Client: How does a binder grip a site where nonpolar side chains, including a tryptophan, lie between loops bearing acidic groups and exposed backbone? The target is a response regulator from Rhizobium leguminosarum, possibly just one domain of it, and the binder is a 64-residue minibinder.

The target sequence is: MTLSTPPLEGTVVVVQDEPGVARRLELALSQAGAAVFTTRTSQETASLMRRLQPRIVVMDSGVDPVGAVAIWAEARPDWPCSVIHYVGEGVEPVLGRKVPRTEPASTVVETVGEIVLNE

The starting binder is: MDEELEELEEMLEEQMDGLFEVIEEVREASGKEYKEKIAELRRMVDEEQALKRRYRELKRAREQ

Here is the predicted structure of the unmutated complex.
């Protein structure tokens, strides 16, 4: 009997961040089984929201925190979409979960898992 | 049941339009006005989240 680990298989994640951070997040999330799409701009992310039905959006919303609400609002209402802010200490999100940028990518992976399991 | 889903879809669409309007107002606001608009946005987001959860619950129930 083999117990399956709780992989993120079947979970579509969009990551909006600068290329280096996005690559680290993509690697960690993909190793956990997620299908990851990366973007550099809110415009690209909004386009993906309309074309995909991502379960999770991970974004650096530090310079435009209300922009995360705009991205979230693009999601189809019949598919759950949660936002994880990967941001500095002083950012106060309007919606979603916060993971400080001082935390490693594995913390983001754990947060995705908690959301998918419990929401 | 179908009538309730249609009503929720209409409410979600109207709330969405309102959310985008307030988002733009936040981006243009400063000082006291900014704080007031952020508080308004938080309330609207909470309501939209509740409506979306109910919509998904009803859709799932009908598909089962």
């Amino acid at each position: 009997m083999t117990l399956s680990t709780p992989p993120l298989e079947g979970t579509v994640v969009v990551v909006q961040d600068e290329p280096g951070v996005a690559r680290r997040l993509e690697l960690a999330l993909s190793q956990a089984g997620a299908a990851v799409f990366t973007t550099r701009t809110s415009q690209e992310t909004a386009s993906l929201m309309r074309r995909l039905q991502p379960r999770i959006v991970v974004m650096d919303s530090g310079v435009d925190p209300v922009g995360a609400v705009a991205i979230w609002a693009e999601a189809r209402p019949d598919w759950p979409c949660s936002v994880i802010h990967y941001v500095g200490e002083g950012v106060e999100p309007v919606l979603g979960r916060k993971v400080p940028r001082t935390e490693p990518a594995s913390t983001v992976v754990e947060t995705v898992g908690e959301i998918v399991l419990n929401e | 049941m179908d009538e309730e889903l249609e009503e929720l879809e209409e409410m979600l669409e109207e709330q969405m339009d309102g959310l985008f309007e307030v988002i733009e107002e936040v981006r243009e606001a400063s000082g006291k006005e900014y704080k007031e608009k952020i508080a308004e946005l938080r309330r609207m987001v909470d309501e939209e989240q509740a409506l979306k959860r109910r919509y998904r619950e009803l859709k799932r129930a009908r598909e089962q």

Consultant: It has to cover the greasy surface while leaving polar groups with partners or access to water. The starting design lays two helices over target V66, V69, A70, W72 and A73, and reaches the loops around target D64, P77 and V94. Every structure and binding effect here comes from computed models of the complex, and none is measured.

Client: What does the binder edit pair R27A/Q49E do? R27 forms a salt bridge with target D64 and touches V66, while binder Q49 rests against target W72.

Consultant: It is predicted to impair binding severely. A27 has no lasting contact, whereas E49 still meets target W72. Losing the salt bridge may matter, as may putting a charge beside the ring, but the effects can't be separated.

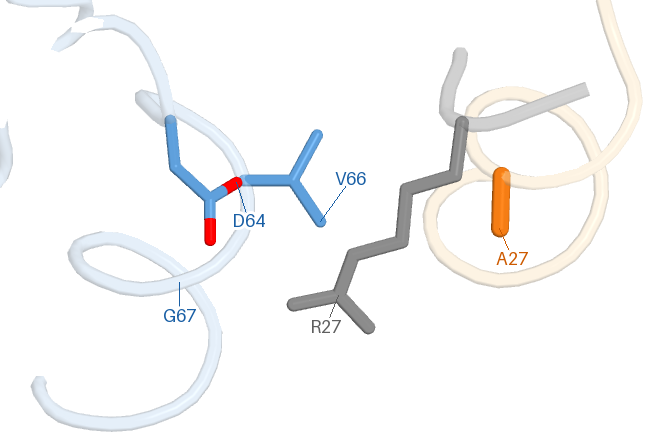
R27A is shown near target D64, V66 and G67, with the old side chain gray, the new one orange and target residues blue. Here and below, any dashes link polar atoms that lie close in one sampled model; a bond that most other predictions lack is treated as absent in the text.

Client: And K52R? That lysine, on the second helix, lies against target W72 and P77.

Consultant: This is predicted to improve binding, and the candidate becomes the best design so far. Arginine keeps that packing and adds hydrogen bonds to the target backbone at A73 and A75. Its flat guanidinium group offers several donors, which probably suit the carbonyls left exposed where the target helix ends.

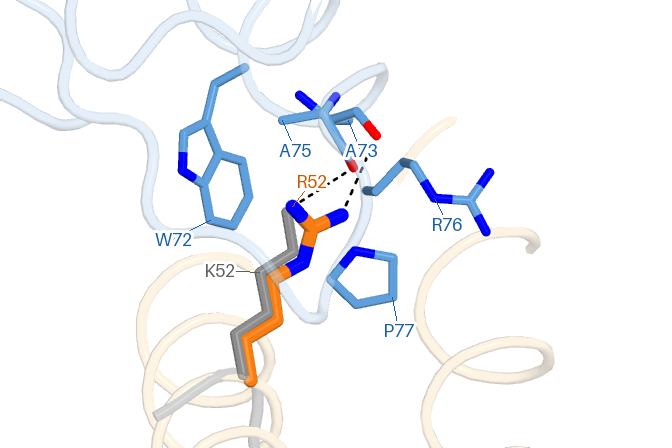
K52R is shown with target W72, A73, A75 and P77.

Client: From there, what about F20D/R52Q? F20 covers target A70 and A73, and R52 makes the contacts you just described.

Consultant: The prediction is a large impairment, with the binder sitting differently. D20 forms a salt bridge with target R51, and Q52 holds no steady contact. Aspartate probably suits the alanine patch poorly, and glutamine has less reach than arginine, so either could displace the binder.

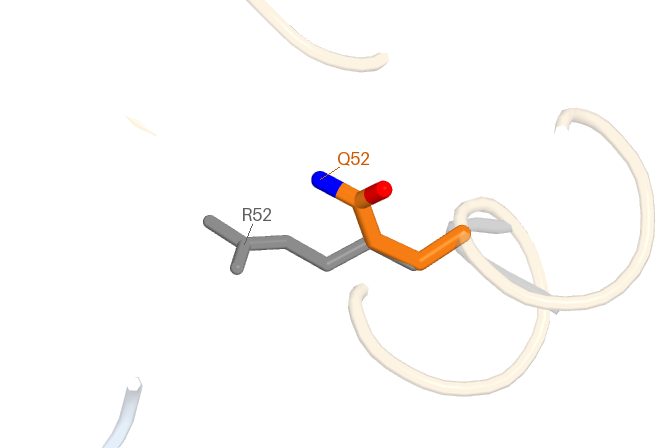
R52Q is shown with the old binder laid onto the new pose and no target residue near enough to draw.

Client: R56 lies along target D78, W79 and P80. How does R56V fare?

Consultant: Modelled binding is greatly impaired, and the binder can't be placed with confidence. A short, branched valine likely fails to span that loop, and it also favors helices less than arginine does.

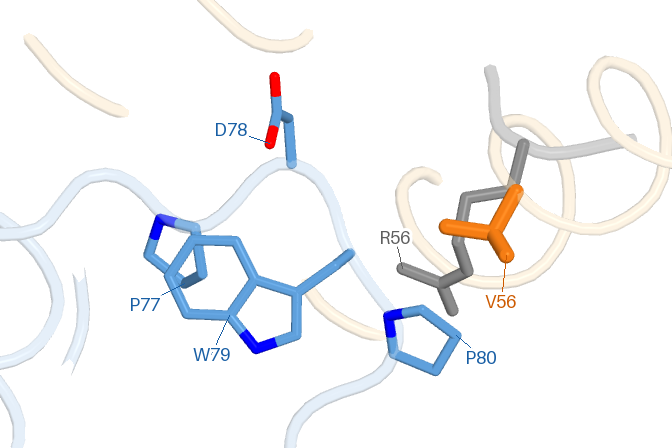
R56V is shown beside target P77, D78, W79 and P80.

Client: What about R52W, replacing the arginine that meets target W72, P77 and the nearby backbone?

Consultant: It is expected to impair binding sharply. No reliable arrangement emerges, but I infer that a bulky, rigid indole can't reproduce arginine's fit and hydrogen bonding.

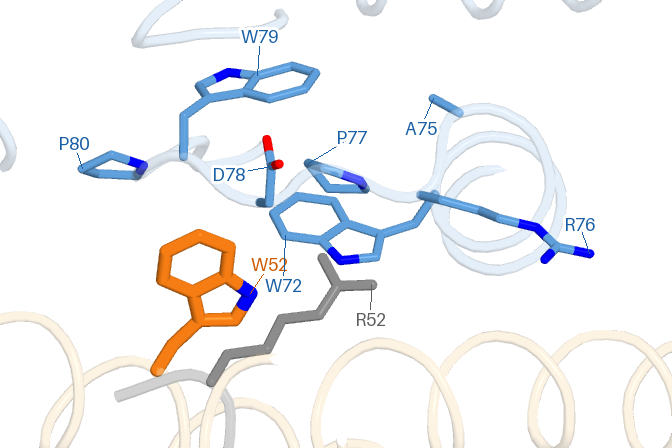
R52W is shown among target W72, A75, R76 and P77.

Client: Take L41H/Y55N. L41 touches target V66, V69 and V94, and Y55 lies on target P77 and D78.

Consultant: Together they are predicted to impair binding heavily, leaving the binder's position uncertain. Histidine brings polarity to a cluster of valines, while asparagine removes a ring from beside a proline. Either could be responsible.

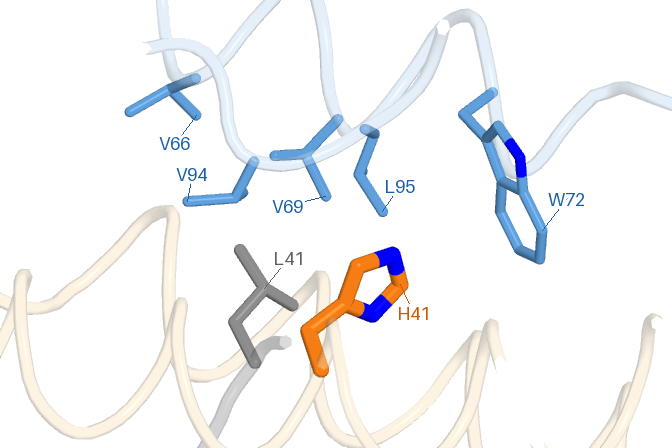
L41H is shown with target V66, V69 and V94.

Client: R27K keeps the positive charge facing target D64 and V66. What happens?

Consultant: It is predicted to impair binding. K27 makes no persistent contact, which suggests that charge alone doesn't secure the salt bridge in this version of the binder.

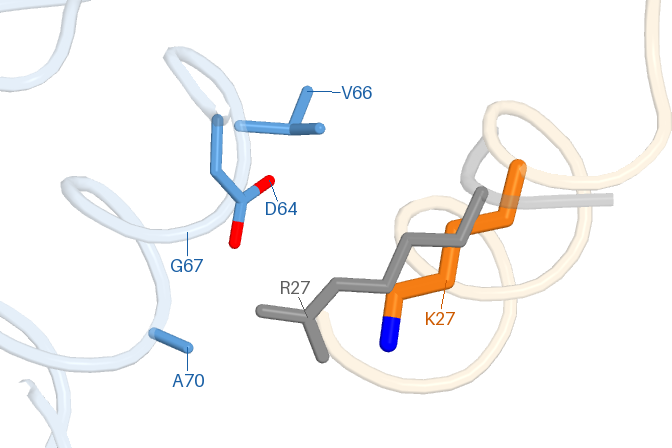
R27K is shown near target D64, V66, G67 and A70.

Client: And I38V/R52E? I38 only grazes target V66 and V94, while R52 bonds to the target backbone between W72 and P77.

Consultant: Predicted binding is severely impaired, with no dependable placement. Glutamate can't donate hydrogen bonds to carbonyls, making it the likelier cause, although I38V isn't tested separately.

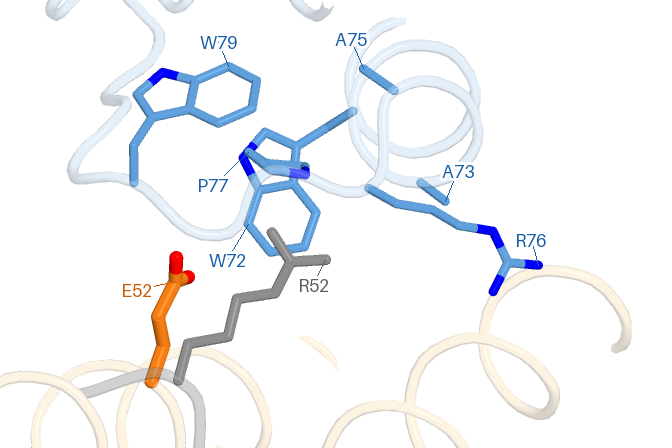
R52E is shown with target W72, A73, A75 and P77.

Client: What does R56S do at the position lining target D78, W79 and P80?

Consultant: It impairs computed binding, though less than valine does. S56 just brushes target P77 and D78. Both replacements suggest that this loop calls for a long side chain, but the contacts don't explain why serine is the milder one.

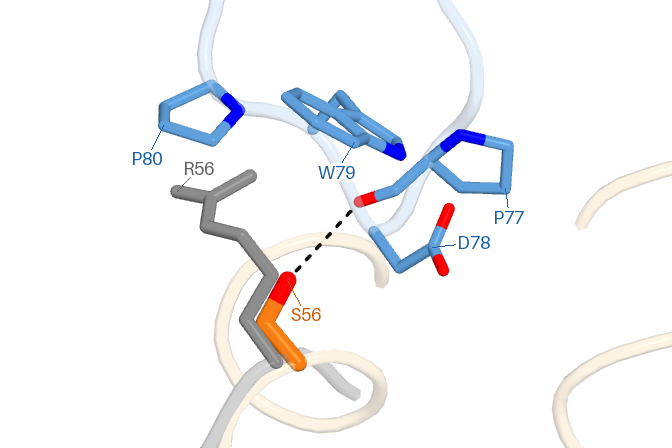
R56S is shown beside target P77, D78, W79 and P80.

Client: Consider I23A/Y34R. I23 sits against target V66, V69 and A70, and Y34 has no regular partner on the target.

Consultant: The pair is predicted to improve binding, so both edits join K52R in the best design so far. A23 meets target P65, V66 and V69, and R34 skims P65. Binder F20 gains target V69, binder V26 moves from target V66 to P65, and binder L41 loses target V66. Binder E48 trades packing on target W72 for a hydrogen bond to it. The smaller alanine may let the helices settle differently, but neither edit can take the credit alone.

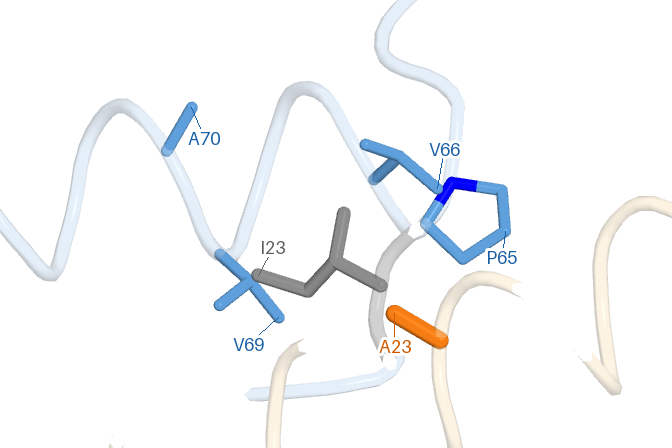
I23A is shown with target P65, V66, V69 and A70.

Client: How about Q49Y, where the glutamine leans on target W72?

Consultant: Predicted binding is essentially unchanged, so Q49 stays. Tyrosine also leans on target W72, and its ring apparently adds little.

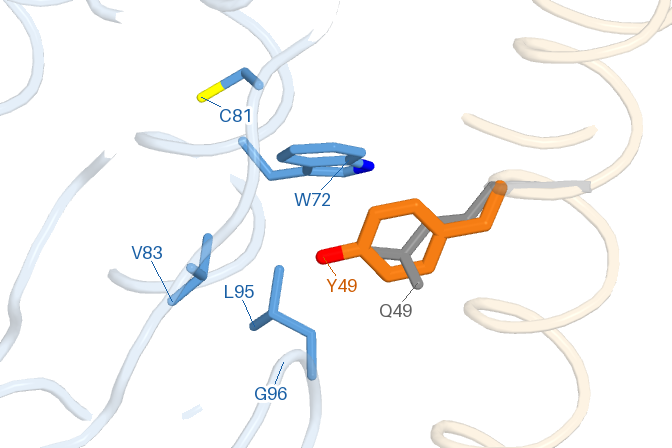
Q49Y is shown near target W72, C81, V83 and L95.

Client: And R27M? The arginine still pairs with target D64 and touches V66.

Consultant: A large impairment of binding is predicted. M27 has no stable contact, although binder M16 now reaches target W72. Methionine is long but uncharged, so it probably has little to offer near the aspartate.

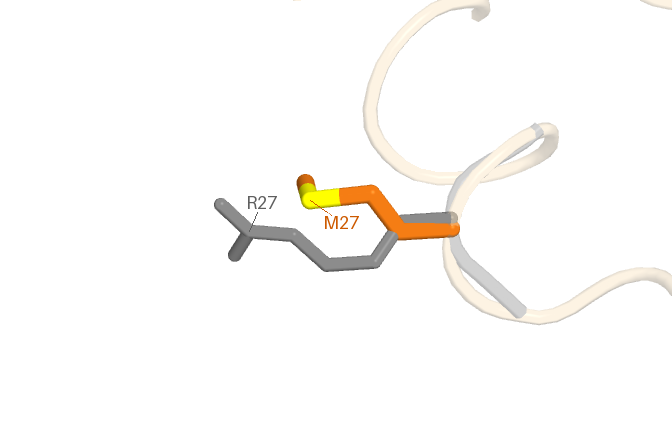
R27M is shown with the old binder laid onto the new pose and no target residue within drawing distance.

Client: What comes of L12K/E24P? In the best design so far, L12 contacts target P77 and E24 contacts target V66.

Consultant: This candidate is predicted to impair binding greatly, and it yields no trustworthy complex. Proline may disrupt the binder's first helix, while lysine puts a charge at a nonpolar contact. Their shares are unknown.

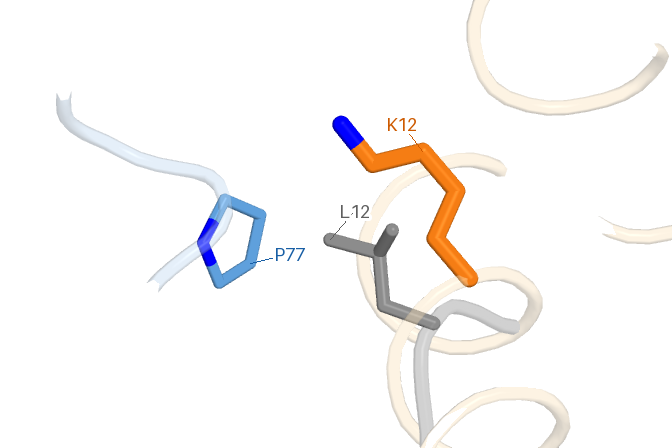
L12K is shown beside target P77.

Client: What about E48K/R56Y? E48 hydrogen-bonds to target W72. R56 lines target D78, W79 and P80, and by now also bonds to the backbone of P77.

Consultant: Binding is strongly impaired in the prediction, and the binder finds no convincing position. Lysine can't accept a hydrogen bond from tryptophan, and tyrosine lacks arginine's charge and flexibility, so both may contribute.

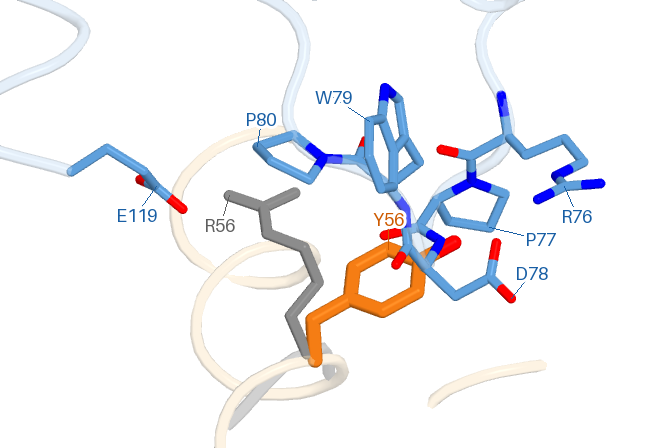
R56Y is shown near target P77, D78, W79 and P80, with the variant laid onto the earlier design's pose.

Client: And E9L/R27K? E9 has no steady contact, while R27 has its salt bridge to target D64 and its contact with V66.

Consultant: These edits are predicted to improve binding, and both are carried forward. L9 lightly touches target P77, and K27 brushes target D64, P65 and V66. Binder I38 gains packing against target V94, while binder K59 loses packing against target D78 but keeps its salt bridge. Such light contacts don't readily explain the gain. Since R27K alone is unfavorable in the earlier design, the difference may come from E9L, the intervening I23A/Y34R, or both.

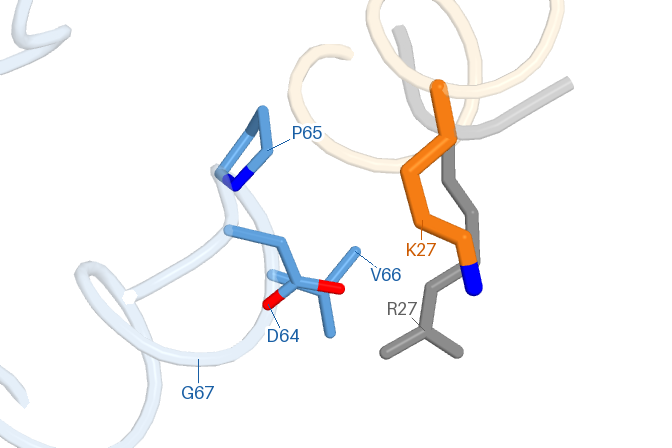
R27K is shown with target D64, P65, V66 and G67.

Client: M16 rests on target A73. What does M16I do?

Consultant: It leaves expected binding about the same, and M16 is retained. Isoleucine also covers target A73, so either nonpolar side chain seems adequate.

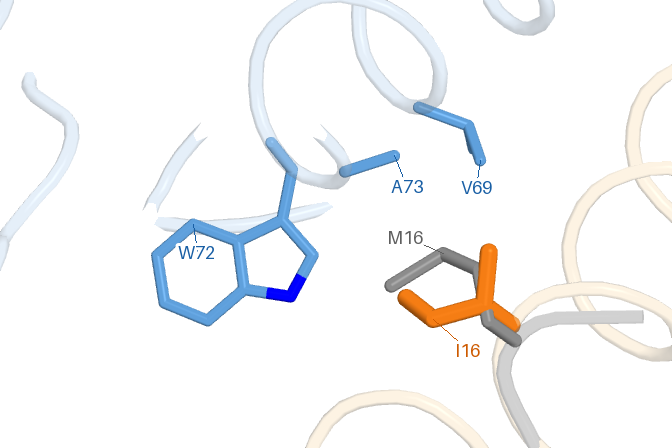
M16I is shown near target V69, W72 and A73.

Client: How does E24D fare, given that the glutamate lies against target V66?

Consultant: It is predicted to impair binding. D24 scarcely reaches target V66, and binder I38 loses its packing with target V94. The charge is the same, so glutamate's extra methylene, or its greater preference for helices, probably matters.

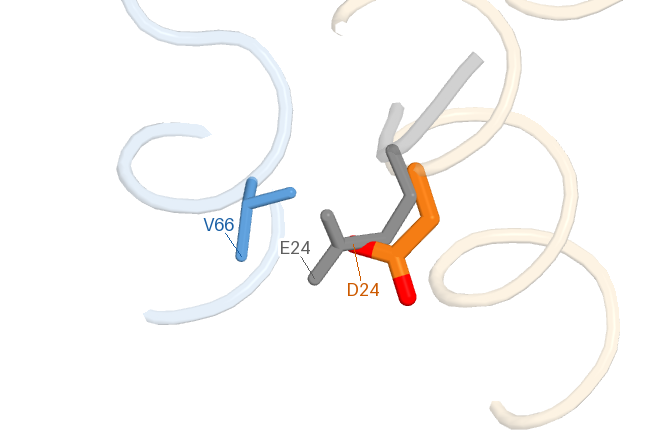
E24D is shown beside target V66.

Client: What of A23Q/Y55D? A23 fits against target P65 and V66, and Y55 against target P77 and D78.

Consultant: The pair severely impairs modelled binding, with no clear placement. Glutamine may crowd a close approach, while aspartate removes the ring and brings negative charge near target D78. Neither effect is isolated.

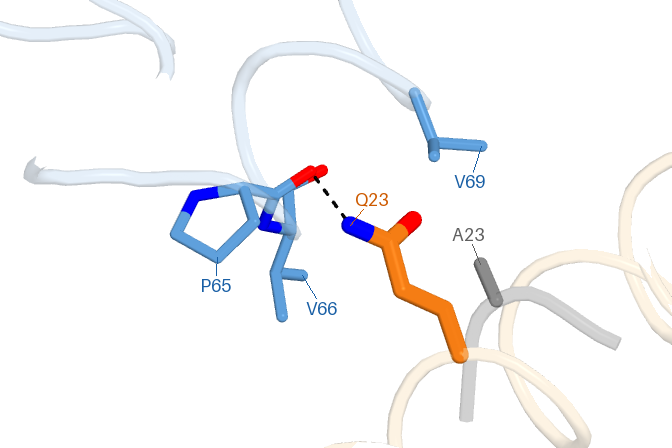
A23Q is shown with target P65, V66 and V69.

Client: And R42A/R52W? R42 bonds to the target backbone at P93 and touches V94. R52 now bonds to the target backbone at W72 and A75, still resting on W72 and P77.

Consultant: This is predicted to impair binding greatly, and the geometry of the complex is unresolved. R52W does similar damage alone in an earlier design, so the cost of R42A remains unknown.

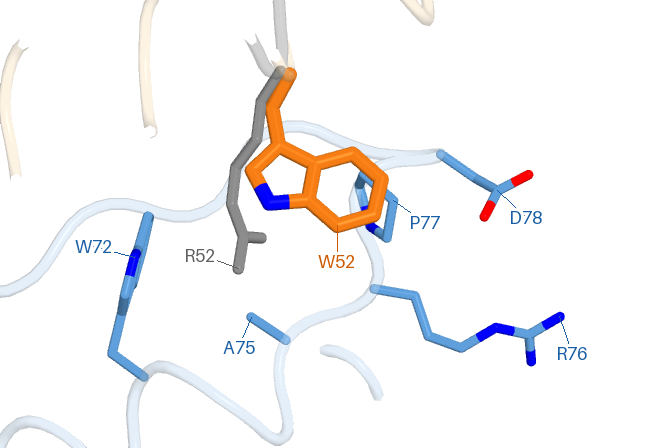
R52W is shown near target W72, A75 and P77, with the variant laid onto the earlier design's pose.

Client: Which design comes out best overall?

Consultant: The one carrying E9L/I23A/R27K/Y34R/K52R. It is predicted to bind far better than the starting design, and its interface is modelled with confidence.

Its sequence is: MDEELEELLEMLEEQMDGLFEVAEEVKEASGKERKEKIAELRRMVDEEQALRRRYRELKRAREQ

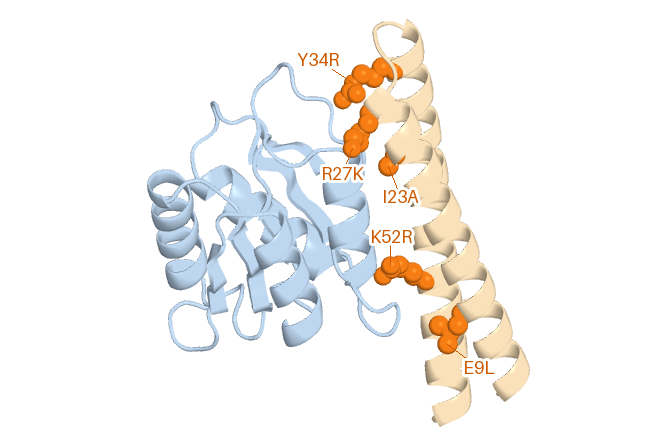
The whole final complex is shown with the target pale blue, the binder pale orange and side chains that differ from the start as orange spheres.

Client: So what does this target want from a binder?

Consultant: The predictions most clearly favor arginines at binder positions 52 and 56, where long side chains can pack along the target from W72 to P80 and donate hydrogen bonds to its backbone. Nearby, binder L12 and Y55 cover target P77, binder K59 pairs with target D78, and binder E48 hydrogen-bonds to target W72, though none of these is tested alone.

Over the target helix, the favored design places nonpolar binder residues M16, L19, F20 and V26, with a small A23 that arrives together with R34. Glutamate is preferred to aspartate at binder position 24. Binder I38, L41 and V45 cover the target's V94 and L95, while binder R42 reaches the backbone of target P93. Near target D64, the predictions favor a positive residue at binder position 27, with lysine's suitability depending on the surrounding design. Isoleucine at binder position 16 and tyrosine at 49 are tolerated without gain.

Single edits argue against tryptophan at binder position 52, short side chains at 56 and methionine at 27. Paired edits suggest, less firmly, avoiding glutamine or glutamate at 52, proline within the first helix, and polar or charged replacements for the binder residues that cover the target's nonpolar surface.